# Editing a minibinder against a Campylobacterales transglutaminase-like domain-containing protein

Target sequence: MNQVRMDDYTKRLSFHLSKGCKKNELCEVQSFLDLVTNIPYKINESIARSSKHVIKQNYGDCDDKSNLLISLLKAKNYEAYFVLVPKHIFVIVHLKNKLKNKKALYVNKKAFYILESTATNSKIGFRFKYNFDEIEAIIDPFKNKKLLIKSLEYK

Starting binder: SDELRSLAEAALRFLQNAVRSGASDSELEEMLEILLEFIDRASKDEGEDSIEKAKRFLRSMFEAILRAN

A model of the two together, with the target as the first chain:
Amino acid sequence: MNQVRMDDYTKRLSFHLSKGCKKNELCEVQSFLDLVTNIPYKINESIARSSKHVIKQNYGDCDDKSNLLISLLKAKNYEAYFVLVPKHIFVIVHLKNKLKNKKALYVNKKAFYILESTATNSKIGFRFKYNFDEIEAIIDPFKNKKLLIKSLEYK
Amino acid sequence: SDELRSLAEAALRFLQNAVRSGASDSELEEMLEILLEFIDRASKDEGEDSIEKAKRFLRSMFEAILRAN
Repeated sequence: MNQVRMDDYTKRLSFHLSKGCKKNELCEVQSFLDLVTNIPYKINESIARSSKHVIKQNYGDCDDKSNLLISLLKAKNYEAYFVLVPKHIFVIVHLKNKLKNKKALYVNKKAFYILESTATNSKIGFRFKYNFDEIEAIIDPFKNKKLLIKSLEYK
Repeated sequence: SDELRSLAEAALRFLQNAVRSGASDSELEEMLEILLEFIDRASKDEGEDSIEKAKRFLRSMFEAILRAN
């Protein structure tokens, strides 16, 4: 079985990080991103192991920060995916409320905001800096499936 | 070690937000324990002195927050 499984520690961490946000999705997602970007270099294997293992087996390596980030998001039932581009992987997340002053990557007409865990002072809605043909895959590691891409738009 | 200090300061902000949101003392203690464990897990390749310094900082600031409230 190549599916990623969420461990109890990551679920508890996600719950506690989001607790002060009073269900505000911008607050919750930014909190997860803030924690992940402050990790000194790499989190150890035990926090991000399931996501990293599945990605490595099926799609190549990704960094431990992106693995932890997508796990925190999935623990709070956010719709989130990895996007693979040449030599890089990043996370996209769907928000119910549109962010003002931020562009979204529309995948099959659904809006996703970019989360870049390796950037200093990273904010939700990091800019998309690739051509659409550079997107190699969009992946849900918890279901071990590529998303079928029917349309892409960045607006 | 400056990176671990930054991580501990980020953890402290989550505790401060929980206080502002009315979390009980037992909820804050539980949150502290999960955040201390996070520092251990995220910093395994760091020196033990640096890890313990970051955890002591977080504990000390948490105690100060409880006394102020």

Nothing here was measured: all structures and outcomes are computational predictions.

## Round 1: Lys17, Phe46 and Asp50

If the binder received lysine in place of Asn17, phenylalanine in place of Glu46 and aspartate in place of Ser50, binding was predicted to improve. On helix 1, Lys17 hydrogen-bonded to target Ser31, plausibly because it reached farther than asparagine, which had no steady contact. In the loop, Glu46 had only grazed target Pro40, whereas Phe46 lay against target Lys42, whose long carbon chain can support a ring. Position 50, on helix 3, had no steady contact either way. The three edits together formed the new baseline.

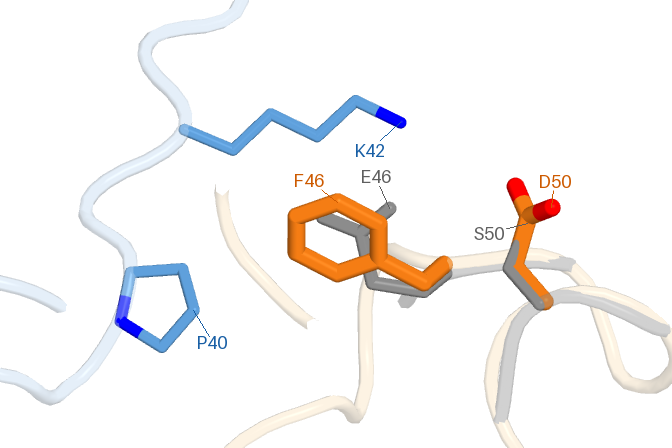
Phenylalanine in place of Glu46 and aspartate in place of Ser50, with target Pro40 and Lys42 and the old binder overlaid on the new pose; close-ups show old side chains gray, new ones orange and target residues blue. Here and below, any dashes link polar atoms that lie close in one sampled model; some don't hold up in repeat predictions, and the text doesn't count them.

## Round 2: Asn21, Tyr38 and Lys41

Given asparagine in place of Ser21, tyrosine in place of Phe38 and lysine in place of Arg41, predicted binding dropped sharply, with no reliable pose. Ser21 had only brushed target Gly20. On helix 2, Phe38 had packed against target Leu13, Leu35 and Ile39, and Arg41 had paired with target Asp7 while resting on Tyr9. A hydroxyl may have suited the greasy patch poorly, but no edit was tested alone. The baseline stood.

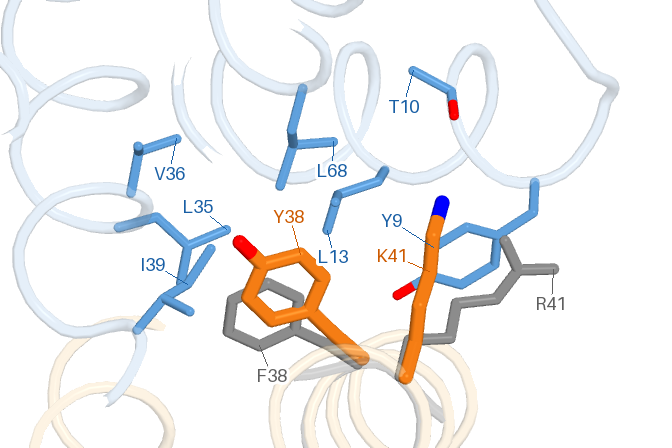
Tyrosine in place of Phe38 and lysine in place of Arg41, overlaid on the earlier pose near target Tyr9, Leu13, Leu35 and Ile39.

## Round 3: Gln3 and Ala21

Glutamine in place of Glu3 and alanine in place of Ser21 were tried, and modelled binding rose. Position 3 still lay against target Pro40 and position 21 still grazed target Gly20, so the contacts did not explain the gain. Both helix 1 edits were kept.

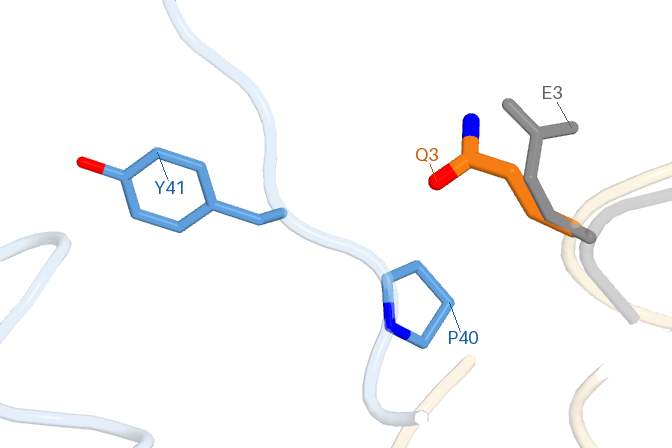
Glutamine in place of Glu3, with target Pro40 and Tyr41.

## Round 4: Leu14

Binding-wise, the variant with leucine in place of Phe14 was predicted to be improved. From helix 1, leucine met the same target residues as the ring had: Leu17, Ser31 and Leu35. Binder Phe38 also gained packing against target Tyr9. The smaller hydrophobic side chain may have let the helices settle more comfortably. This edit joined the baseline.

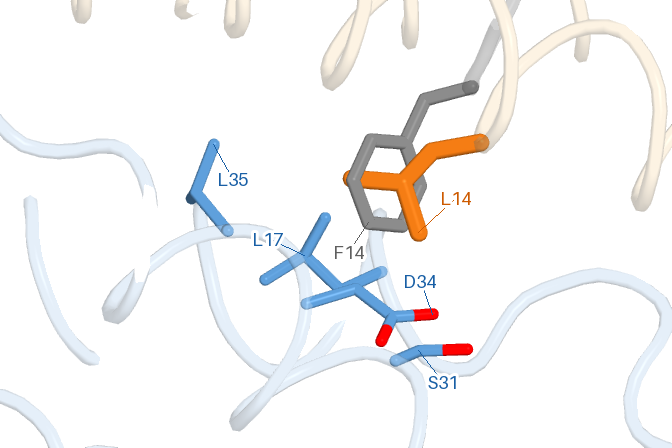
Leucine in place of Phe14, among target Leu17, Ser31, Asp34 and Leu35.

## Round 5: Trp37 and Gly45

Predicted affinity following tryptophan in place of Glu37 and glycine in place of Asp45 decreased greatly from the baseline. Trp37 still lay on target Tyr9, but binder Ile34 and Phe38 lost their backbone hydrogen bonds to that residue, and Phe38 its packing there. Gly45 barely reached target Lys42, against which the aspartate had rested. Despite a new salt bridge from binder Glu33 to target Arg12, the pattern suggested that helix 2 had been unseated. Neither edit was retained.

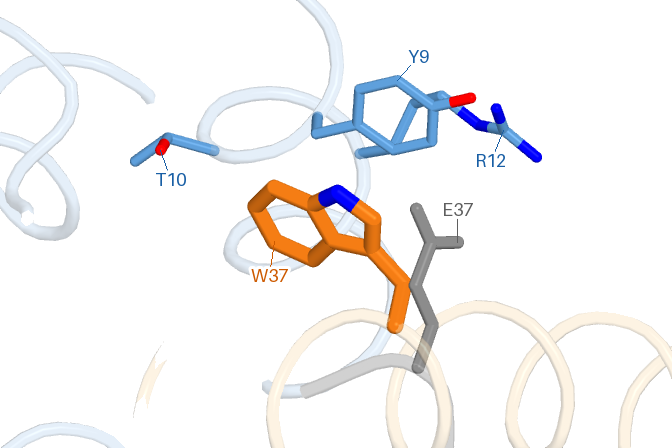
Tryptophan in place of Glu37, beside target Tyr9, Thr10 and Arg12.

## Round 6: Tyr31

The binder was modified with tyrosine in place of Met31, and its computed affinity fell. Both side chains packed from helix 2 against target His16 and Leu17, leaving no lost contact to blame. A broad, rigid ring perhaps fitted less well than an aliphatic chain. Methionine stayed.

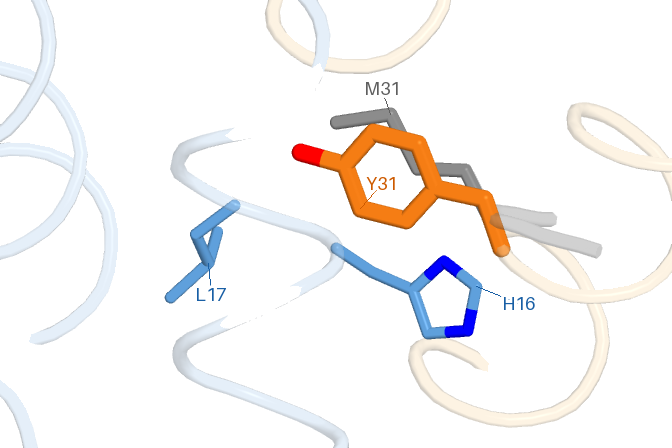
Tyrosine in place of Met31, against target His16 and Leu17.

## Round 7: Asp18 and Val37

With aspartate in place of Ala18 and valine in place of Glu37, binding was expected to weaken severely, and the binder could not be placed with confidence. Ala18 had made no steady contact, while Glu37 had rested on target Tyr9. Both newcomers favor helices less than the residues they replaced, a possible cause. The baseline was unchanged.

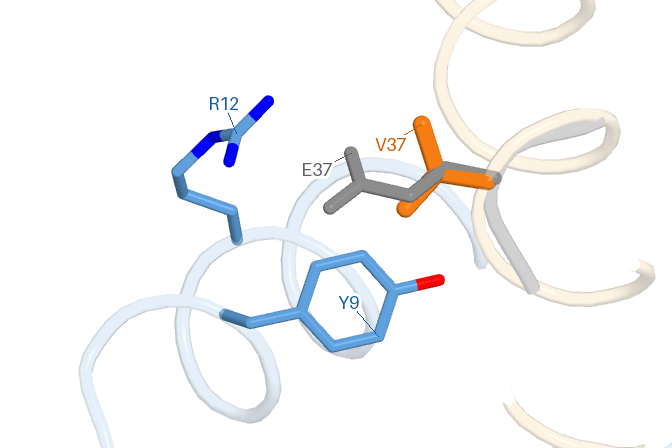
Valine in place of Glu37, overlaid on the earlier pose beside target Tyr9 and Arg12.

## Round 8: Gln17, Asp27 and Leu34

Given glutamine in place of Lys17, aspartate in place of Glu27 and leucine in place of Ile34, predicted binding rose. Gln17 kept the hydrogen bond to target Ser31 and traded contact with Cys27 for Gly20. Asp27 formed a salt bridge with target Lys19, which the glutamate had been only skimming. Leu34 preserved the packing against target Tyr9, Arg12, Leu13 and His16 and the backbone hydrogen bond to Tyr9.

Elsewhere, binder Glu30 paired with target Arg12 and touched His16, and binder Leu35 met the target's own Leu35, though Phe38 stopped packing against Tyr9. Better charge pairing along helix 2 may have helped. All three edits were carried forward.

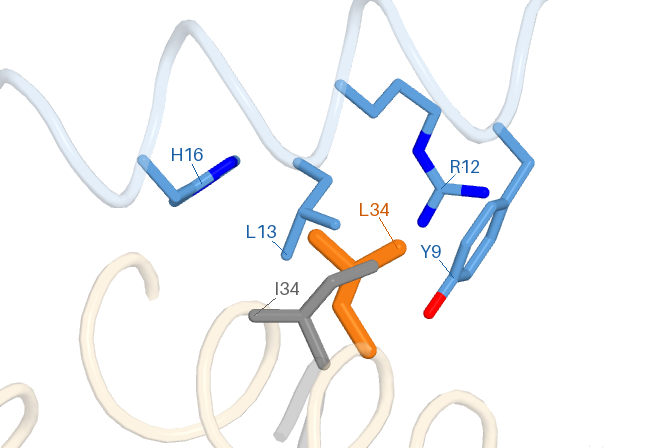
Leucine in place of Ile34, among target Tyr9, Arg12, Leu13 and His16.

## Round 9: Pro7, Asn41 and Arg46

Proline in place of Leu7, asparagine in place of Arg41 and arginine in place of Phe46 were tried; modelled binding dropped steeply, leaving no trustworthy pose. Leu7 had covered target Asn38 and Pro40, Arg41 had engaged Asp7 and Tyr9, and Phe46 had leaned on Pro40. Proline could have distorted helix 1, and neutral asparagine could not supply a salt bridge. All three were discarded.

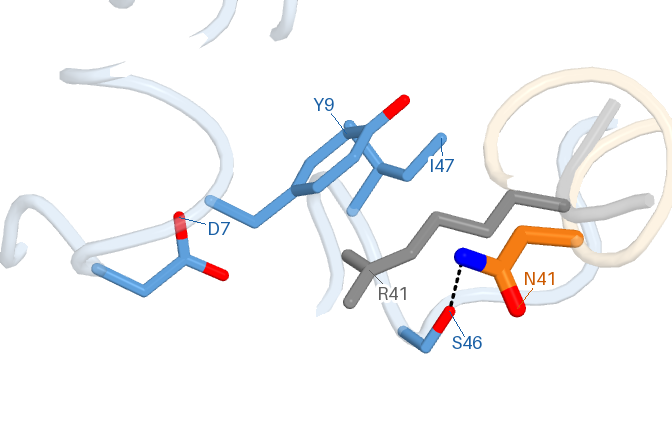
Asparagine in place of Arg41, near target Asp7 and Tyr9.

## Round 10: Ile7, Met18 and Gly45

The variant with isoleucine in place of Leu7, methionine in place of Ala18 and glycine in place of Asp45 was predicted to be badly impaired in binding. Ile7 held target Pro40 but lost Asn38. Met18 merely skimmed target His16, Lys19 and Gly20, and Gly45 lost the backbone hydrogen bond to target Lys42. Binder Gln3's hydrogen bond to the target Tyr41 backbone also vanished, as did the contact between the two Leu35 residues. The grip around the target's Pro40 loop seemed to have loosened, and the baseline remained.

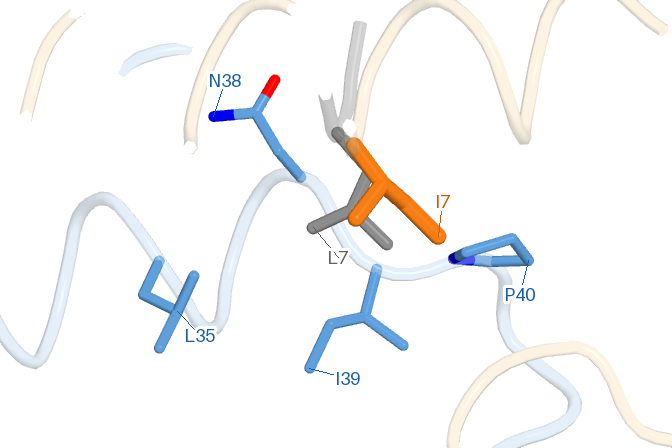
Isoleucine in place of Leu7, near target Asn38, Ile39 and Pro40.

## Round 11: Gln30, Lys31 and Met46

Following glutamine in place of Glu30, lysine in place of Met31 and methionine in place of Phe46, computed affinity decreased greatly relative to the baseline. Gln30 and Lys31 both hydrogen-bonded to target His16, but gave up the Arg12 salt bridge and the packing against His16 and Leu17, respectively. Met46 kept target Pro40. On helix 1, binder Leu14, Gln17 and Ala21 lost contact with target Leu17, Gly20 and Lys22, in that order. The new hydrogen bonds apparently could not repay these losses, and the edits were dropped.

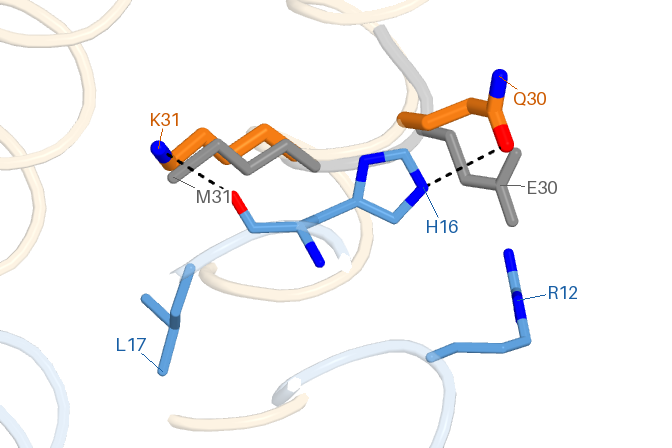
Glutamine in place of Glu30 and lysine in place of Met31, with target Arg12, His16 and Leu17.

## Round 12: Arg7, Gln10 and Tyr37

The binder was given arginine in place of Leu7, glutamine in place of Ala10 and tyrosine in place of Glu37, and its predicted affinity fell heavily, with no dependable pose. Leu7 and Ala10 had both sat against target Asn38, where longer polar side chains may not have fitted. Glu37 had rested on target Tyr9, and its replacement could also have contributed. Nothing was carried forward.

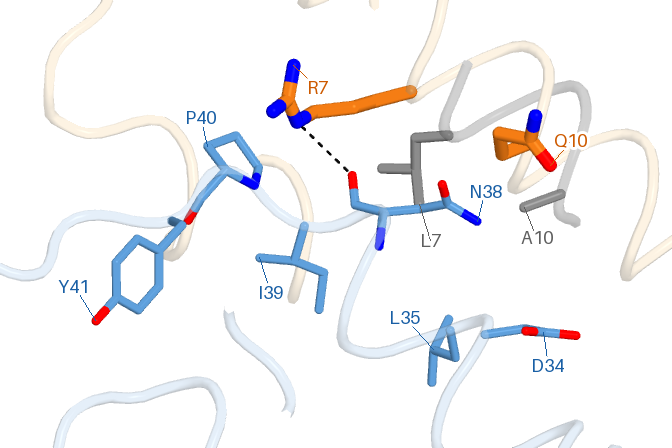
Arginine in place of Leu7 and glutamine in place of Ala10, near target Asn38 and Pro40.

## Round 13: Leu17 and Ile41

If leucine was introduced in place of Gln17 and isoleucine in place of Arg41, binding was predicted to weaken. The binder still packed against target Gly20 and Tyr9, but lost the hydrogen bond to Ser31 and the salt bridge to Asp7. Hydrocarbon side chains can supply neither, which probably explained the decline. The baseline held.

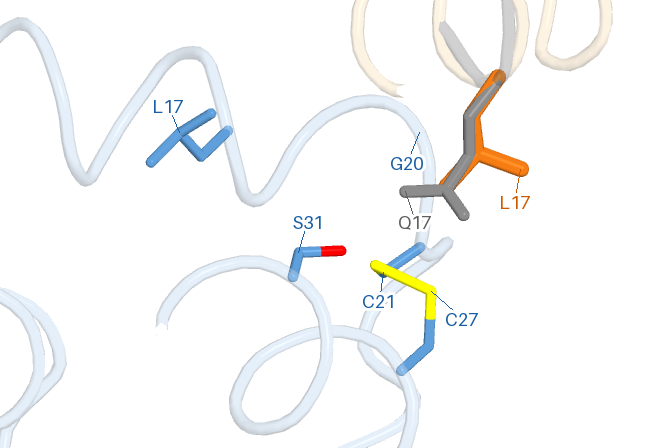
Leucine in place of Gln17, near target Gly20 and Ser31.

## Round 14: Val23 and Leu31

Given valine in place of Ala23 and leucine in place of Met31, modelled binding rose. In the loop after helix 1, Val23 reached target Lys19, where alanine had made no steady contact. Leu31 preserved the packing against target His16 and Leu17, while binder Gln17 lost touch with target Gly20. The added nonpolar contact may have helped, although the edits were not separated. Both entered the baseline.

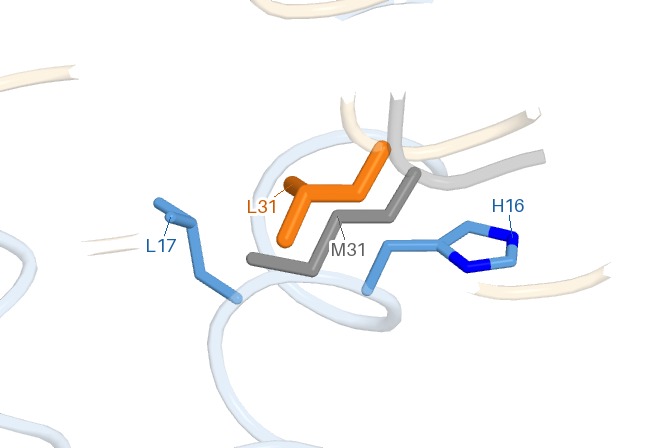
Leucine in place of Met31, against target His16 and Leu17.

## Round 15: Tyr4, Trp17 and Gln23

Tyrosine in place of Leu4, tryptophan in place of Gln17 and glutamine in place of Val23 were tried, and predicted binding plunged, with no credible pose. The original residues had, respectively, grazed target Pro40, hydrogen-bonded to Ser31 and packed against Lys19. Crowding by the new rings was one possible cause. The edits were set aside.

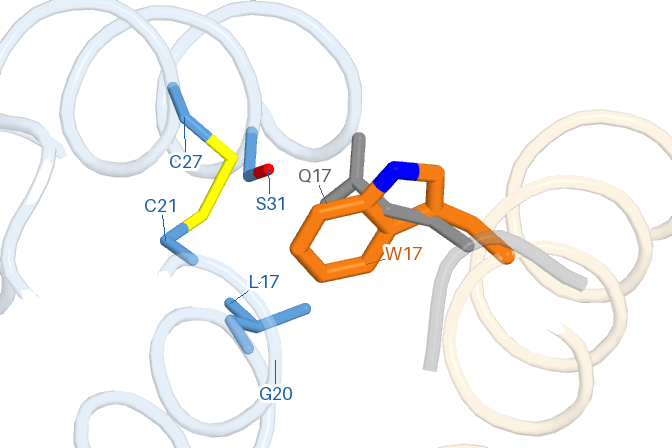
Tryptophan in place of Gln17, near target Gly20, Cys27 and Ser31.

## Round 16: Lys17, Glu53 and Leu65

Binding-wise, the variant with lysine in place of Gln17, glutamate in place of Lys53 and leucine in place of Ile65 was predicted to be about unchanged. Lys17 kept the hydrogen bond to target Ser31 and touched Cys27, while binder Ala21 lost target Lys22. Positions 53 and 65, on helix 3, had no steady target contact before or after. Lysine and glutamine seemed to serve similarly, and the baseline was retained.

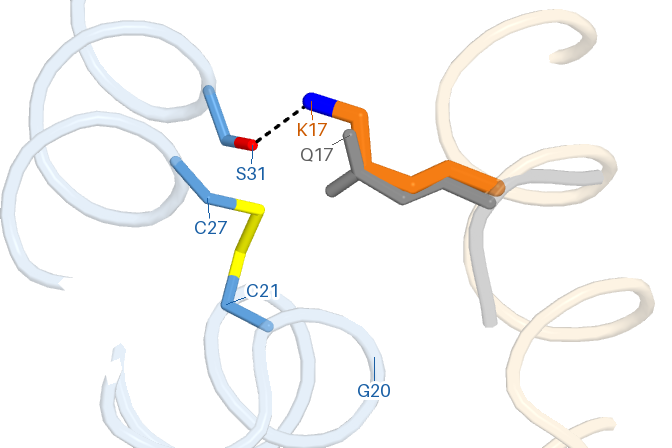
Lysine in place of Gln17, near target Cys27 and Ser31.

## The final design

The best design came from round 14 and combined the edits of rounds 1, 3, 4, 8 and 14, with glutamine superseding lysine at position 17. It had a confidently modelled interface and was predicted to bind far better than the start.

Final binder: SDQLRSLAEAALRLLQQAVRAGVSDSDLEELLELLLEFIDRASKDFGEDDIEKAKRFLRSMFEAILRAN

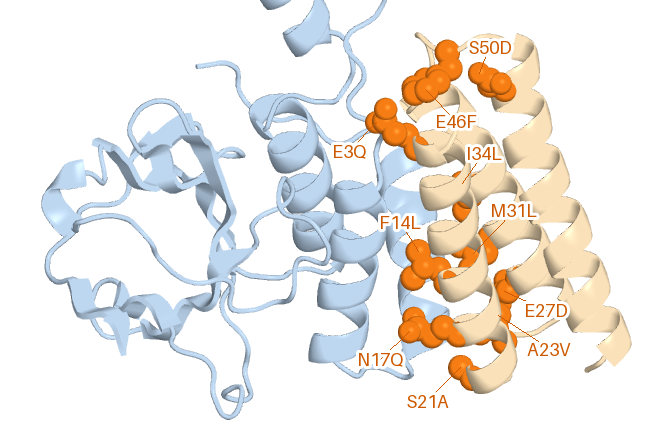
The whole final complex, with the target pale blue, the binder pale orange and side chains differing from the start as orange spheres.

## What the predictions favored against this target

The predictions favored a hydrophobic center built from helices 1 and 2: binder Leu14, Leu31, Leu34, Leu35 and Phe38 over target Tyr9, Leu13, His16, Leu17, Leu35, Ile39 and Leu68. In single edits, leucine beat phenylalanine at 14 and methionine beat tyrosine at 31, pointing to aliphatic side chains at both.

Around that center, they favored acids at binder positions 27 and 30 for target Lys19 and Arg12, arginine at 41 for target Asp7, and a long polar residue at 17 for target Ser31. Binder Val23 added nonpolar contact with target Lys19. At the other end, binder Gln3, Leu7, the small Ala10 and Ala42, and Phe46 covered the target stretch from Asn38 to Lys42.

Every variant that replaced binder Leu7, Ala18, Glu37, Arg41 or Asp45 fared worse, as did those with a hydroxyl on Phe38, lysine at 31, or leucine or tryptophan at 17. These changes always came with other edits, so the predictions argued for avoiding them without establishing individual blame.